Side-chain replacements in a minibinder against a GntR-family regulator

The binder covers a mostly helical surface, with an adjoining strand and loop, on a GntR-family transcriptional regulator from Bifidobacterium. The patch mixes positively charged side chains with polar and nonpolar ones.

Target sequence: MIITVDKADALPLYEQLRRQIIAGLARGELEPGDMLPSVRRLAKDLGINLHTVNKAYAMLRDEGHIVMRRGSGAMVAPRDVGSLSQQHDREMRRMRDDIYRIAVEYKAHGGSLDEFMADVKHNASAVFQDETIDRSGDHADNQEAEEGLQ

Starting minibinder, 72 residues: MRTLEELGQEAKDLMWALEDPLSPTFEESLARIFEVEAEIGEDYGVEAAKELLAEKNEEYLPEFEKWEKENQ

All structures here are modeled, and every effect on binding is an estimate that no experiment has tested. Each round makes one replacement in the running best, initially the starting design.

Q: How does L30H, in the binder's second helix, compare with the start?

A: It ranks lower. Leucine rests against target H51, N54 and K55, whereas the histidine variant has no reliably predicted position on the target. A polar ring probably fits this site less well.

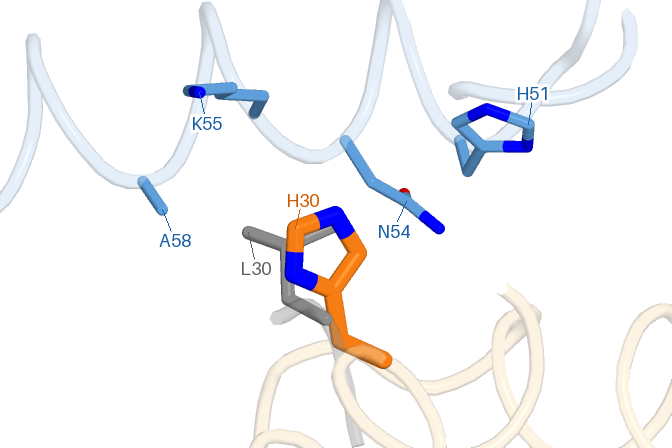
L30H near target H51, N54 and K55, with the old side chain gray, the new one orange and target residues blue. In every panel, a dashed line is a polar contact in that particular model; only those that persist from model to model count as bonds in the text.

Q: What does L30Q do at the same position?

A: It underperforms badly in silico. Leucine's packing on target H51, N54 and K55 gives way to an uncertain complex. Although those residues are polar, their carbon-rich parts may suit leucine better than an amide.

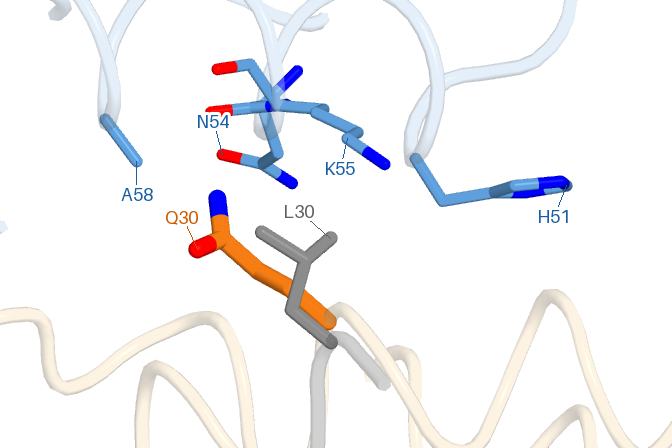
L30Q overlaid on the earlier design's pose, near target H51, N54 and K55.

Q: How does a negative charge there, L30E, fare?

A: The variant ranks far lower. Glutamate could in principle pair with target K55, which leucine touches, but no dependable arrangement emerges. Partly burying a charge is a likely cost.

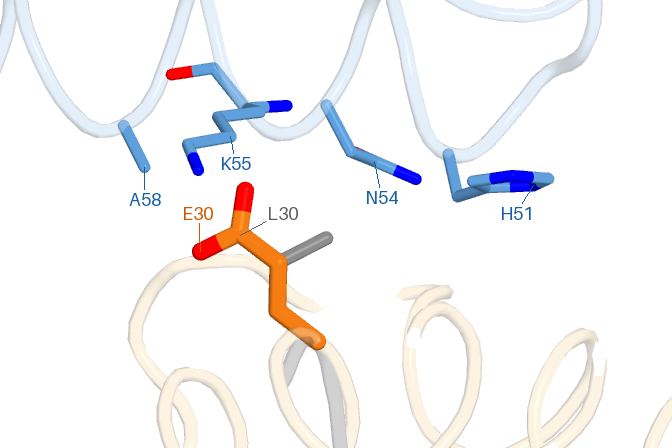
L30E superimposed on the earlier design's pose, beside target H51, N54 and K55.

Q: What follows from E19S, in the first helix?

A: It underperforms the start in silico. Glutamate forms a salt bridge with target R40, and with serine the binder's placement is uncertain. A short, neutral side chain presumably cannot replace that attraction.

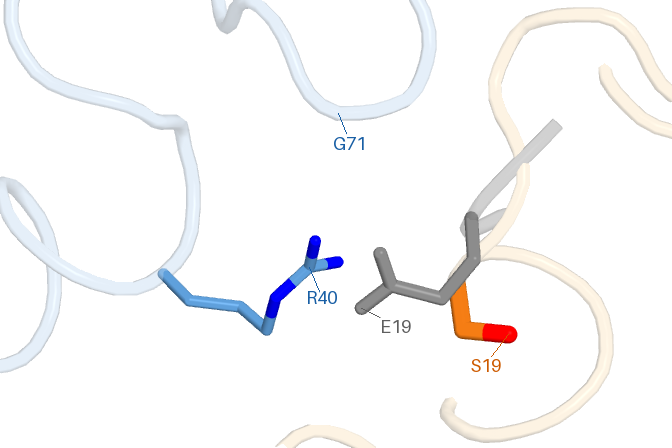
E19S with target R40 and G71.

Q: What happens when E27D shortens an acidic side chain in the second helix?

A: The design ranks far higher and becomes the running best. Aspartate keeps the salt bridge to target R61, glutamate's close approach to the negative target D62 is absent in this model, and binder L22 gains contact with target R70. The shorter acid may seat the binder better.

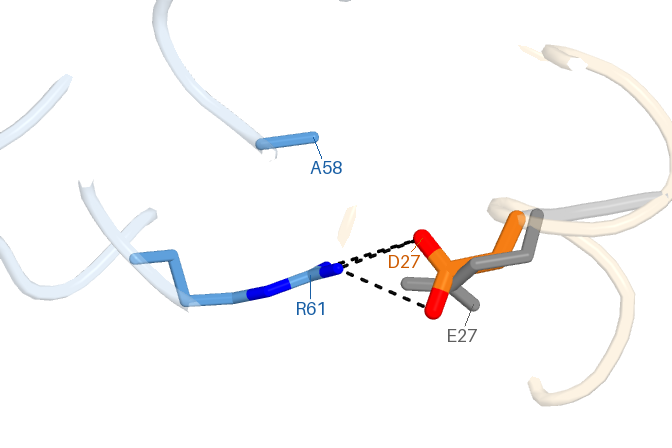
E27D with target A58 and R61.

Q: With D27 carried forward, how does N57V in the third helix compare?

A: It ranks lower. Asparagine only grazes target L50, while valine packs against it, so the added contact does not explain the result. This position may prefer a side chain able to form hydrogen bonds.

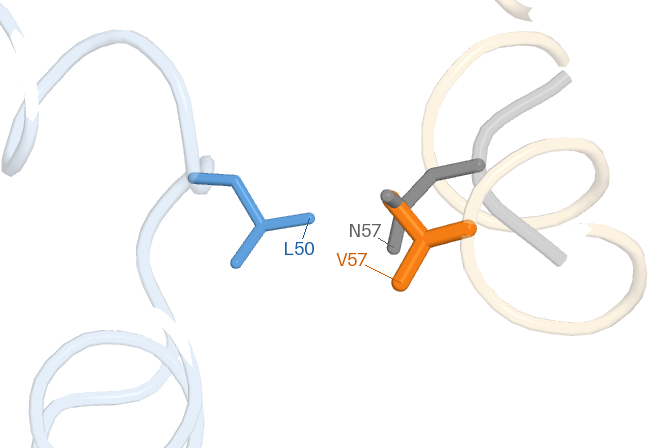
N57V beside target L50.

Q: What is the effect of D27L, which makes this second-helix position nonpolar?

A: The variant underperforms by a wide margin in silico. Leucine cannot make aspartate's salt bridge to target R61, and the predicted complex becomes unreliable. The negative charge appears important here.

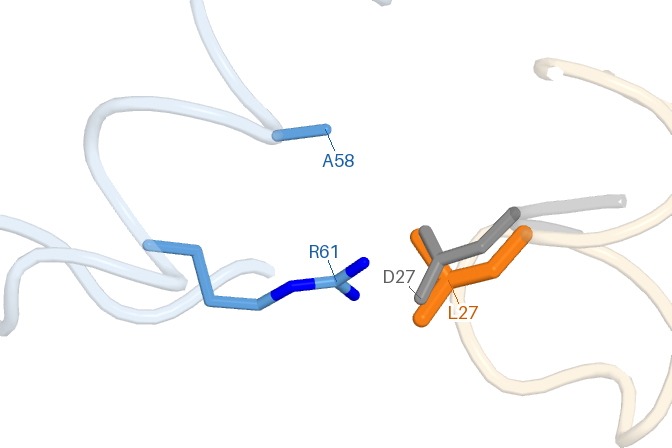
D27L with target A58 and R61.

Q: How does A49V, in the third helix, fare?

A: It ranks far lower. Neither residue touches the target consistently, so the contacts offer no explanation. Valine is bulkier and less suited to helices, and might disturb the binder's own fold.

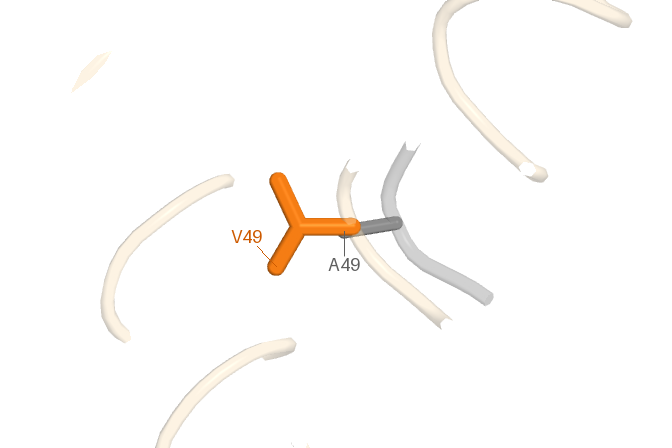
A49V, with no target residue close enough to draw.

Q: What does E37Y, an aromatic replacement in the second helix, do?

A: In silico, it greatly underperforms the running best. Glutamate's hydrogen bond to target H51 disappears, tyrosine finds no lasting partner, and binder L30 also loses contact with that histidine. The bond may help hold the neighboring packing in place.

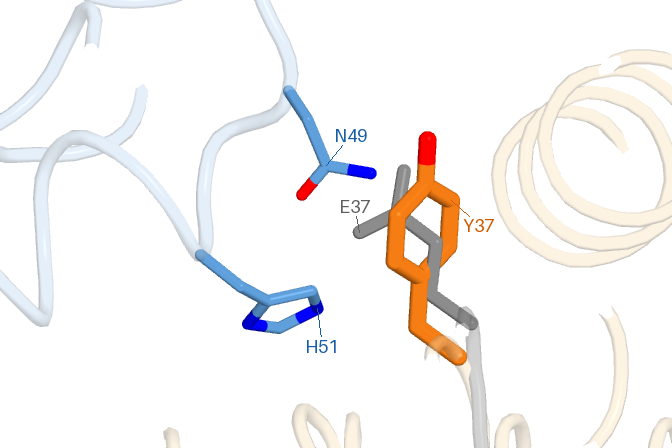
E37Y with target N49 and H51.

Q: How does L22Q, in the loop after the first helix, compare?

A: Glutamine ranks lower. Leucine lies against target R70, whereas glutamine merely brushes target M68 and R69, and binder D20 loses its salt bridge to target R70. Leucine may help position the arginine for that pairing.

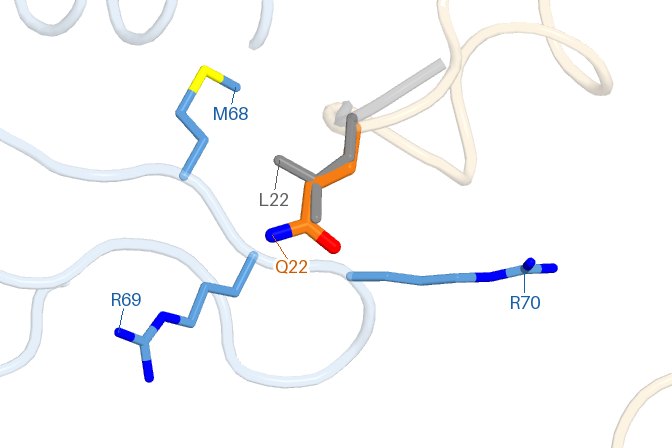
L22Q with target M68, R69 and R70.

Q: What comes of G41K, in the second helix?

A: It outperforms the running best in silico and is carried forward with D27. Neither glycine nor lysine makes a persistent target contact, leaving the gain unexplained at the interface. Lysine favors helices more than glycine does and may steady the binder.

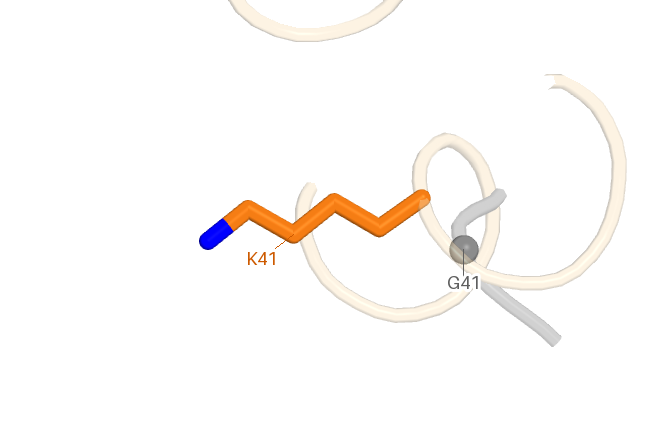
G41K, with no target residue near enough to show.

Q: How does L30V, a smaller nonpolar residue in the second helix, fare?

A: It ranks lower. Valine keeps leucine's contact with target K55 but loses target H51 and N54, although binder L18 now meets target H51 and binder L61 meets target L50. Valine seems too short to fill the site.

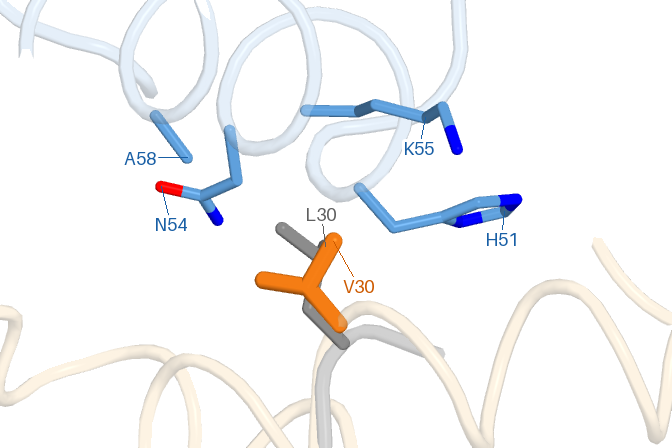
L30V with target H51, N54 and K55.

Q: What about a positive charge at that position, L30K?

A: Lysine ranks far lower. Where leucine nestles against target H51, N54 and K55, the variant has no trustworthy placement. Burying a charge close to a target lysine is probably unfavorable.

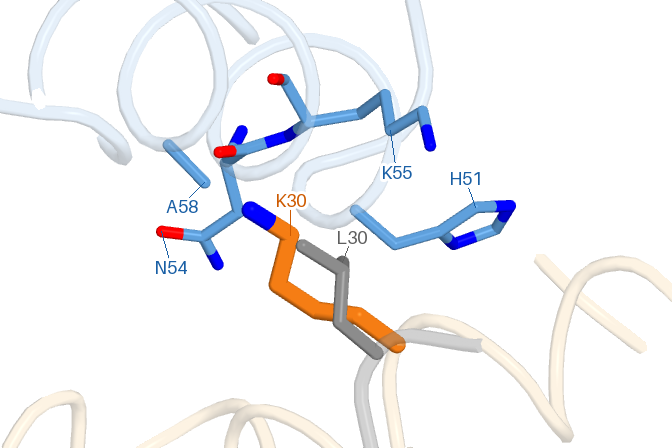
L30K laid over the earlier design's pose, near target H51, N54 and K55.

Q: What does P21L do in the loop between the first two helices?

A: It underperforms in silico. Proline touches target M68 and R70, while leucine touches target M68 and G73. Binder L22 gains target M68 and R69, but binder D20 stops packing on target R70 and binder F26 leaves target M68. The new contacts apparently do not compensate.

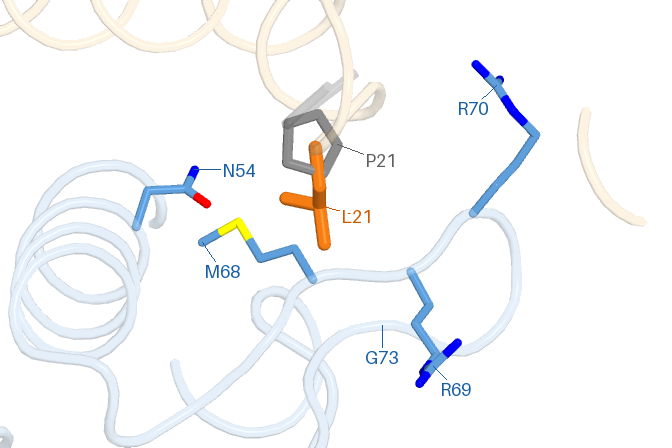
P21L with target M68, R69, R70 and G73.

Q: How does trimming a third-helix side chain with L61A affect the design?

A: The rank is essentially unchanged, and the running best keeps leucine. Packing against target R40 dwindles to a faint touch with alanine, suggesting that this contact contributes little.

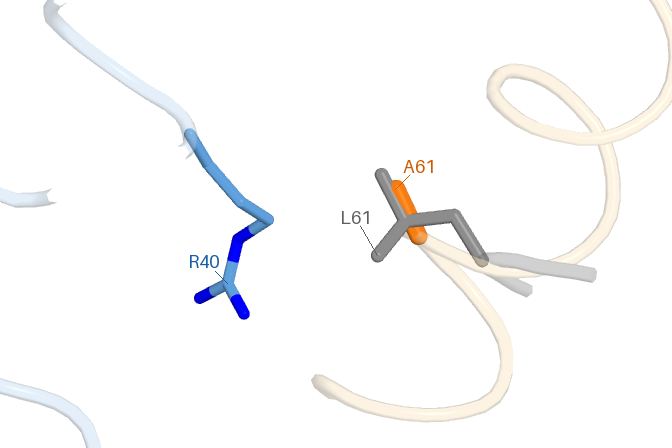
L61A beside target R40.

Q: How does L30F, a larger nonpolar residue in the second helix, compare?

A: It underperforms severely in silico. Leucine's fit against target H51, N54 and K55 is replaced by an ill-defined complex. The rigid ring is probably too bulky, so nonpolar character alone seems insufficient.

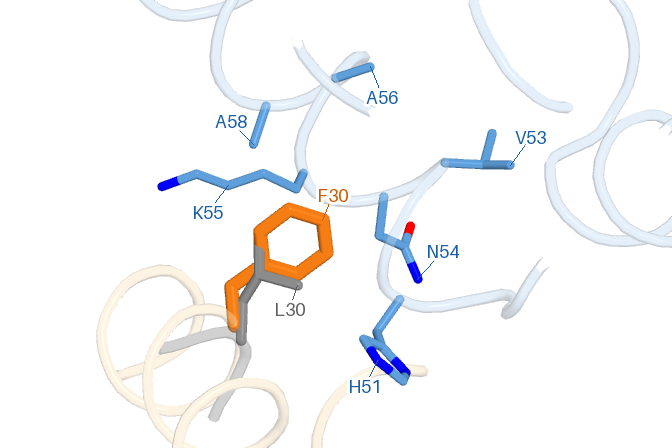
L30F overlaid on the earlier design's pose, near target H51, N54, K55 and A58.

Q: What happens with a polar loop replacement, P21Q?

A: It ranks about level with the running best, so proline stays. Glutamine trades packing on target M68 and R70 for a hydrogen bond to target N54. Binder L22 gains target M68 and R69, while binder F26 loses target M68 and binder D20 loses both its packing and its salt bridge with target R70. The hydrogen bond, which leucine's side chain cannot make, may offset these losses.

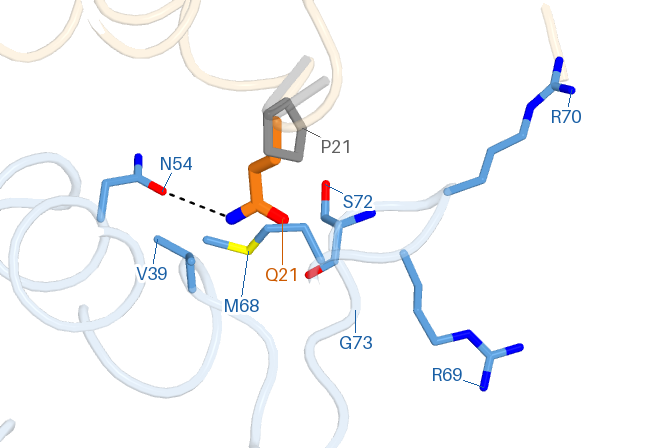
P21Q with target N54, M68, R69 and R70.

Q: What is the effect of enlarging a second-helix ring with F26W?

A: The design ranks far lower. Phenylalanine sits against target N54 and M68, but the tryptophan variant cannot be placed with confidence. The space may not accommodate a double ring.

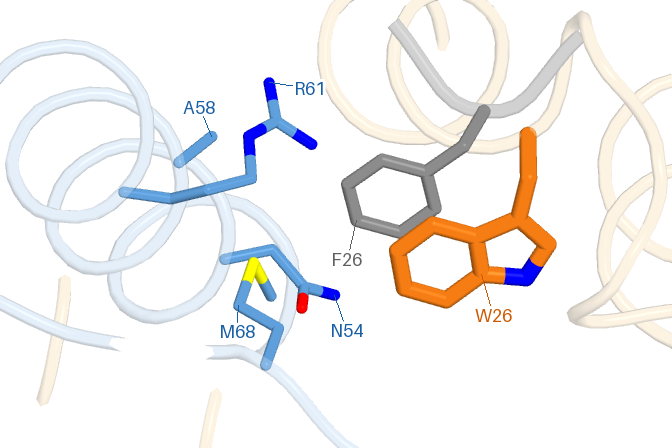
F26W superimposed on the earlier design's pose, with target N54, A58, R61 and M68.

Q: How does N57E, in the third helix, fare?

A: It outperforms the running best in silico and takes its place. Asparagine scarcely reaches target L50, whereas glutamate packs against target N49 and L50 and hydrogen-bonds to N49 and the L50 backbone. Its reach and polar tip plausibly supply what valine's packing does not.

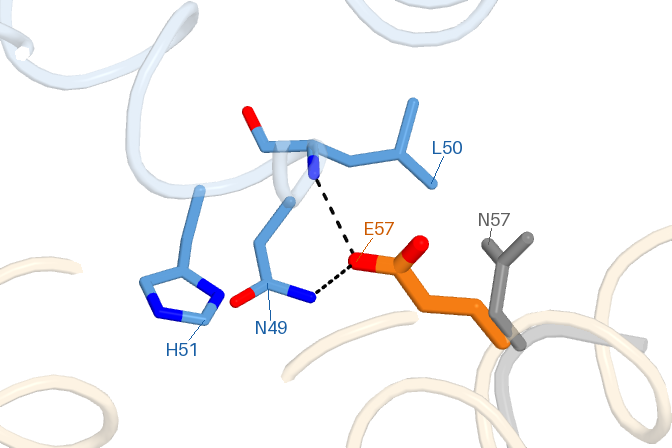
N57E with target N49, L50 and H51.

The overall best combines E27D, G41K and N57E. It ranks far higher than the start, and its interface is predicted with confidence.

Final sequence: MRTLEELGQEAKDLMWALEDPLSPTFDESLARIFEVEAEIKEDYGVEAAKELLAEKEEEYLPEFEKWEKENQ

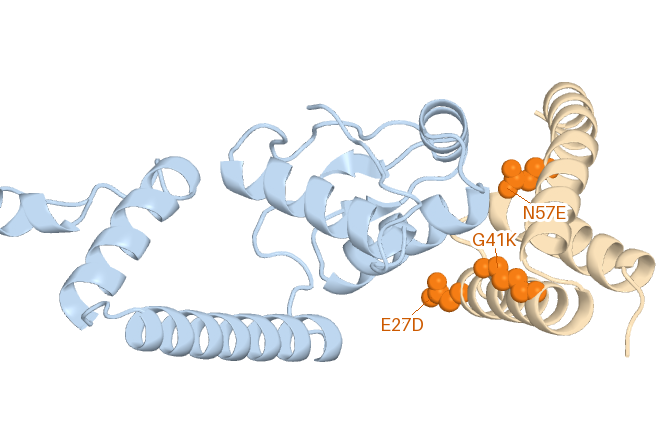
The final complex, with the target pale blue, the binder pale orange and the side chains changed by E27D, G41K and N57E as orange spheres.

The predictions favor closely sized nonpolar side chains on the binder's second helix: L30 against target H51, N54 and K55, and F26 against target N54 and M68. In the binder's loop, P21 and L22 rest on target R70, though glutamine is tolerated at position 21. Binder I33 and F34 also cover target H51, and binder Y60 meets target L50, but no round tests them.

Around this packing, the models favor acidic binder residues: E19 for target R40, D20 for target R70, D27 for target R61, E37 for target H51, and E57 for target N49 and the L50 backbone. Binder D27 lies near target D62 in the final model, so escape from repulsion is a doubtful explanation for its advantage. Away from the interface, lysine is preferred to glycine at binder position 41, and alanine to valine at 49.

For predicted binding, the binder changes to avoid are polar, charged, smaller or aromatic residues at position 30, a larger ring at 26, leucine at 21, glutamine at 22, valine at 57, and loss of the acids at 19, 27 and 37.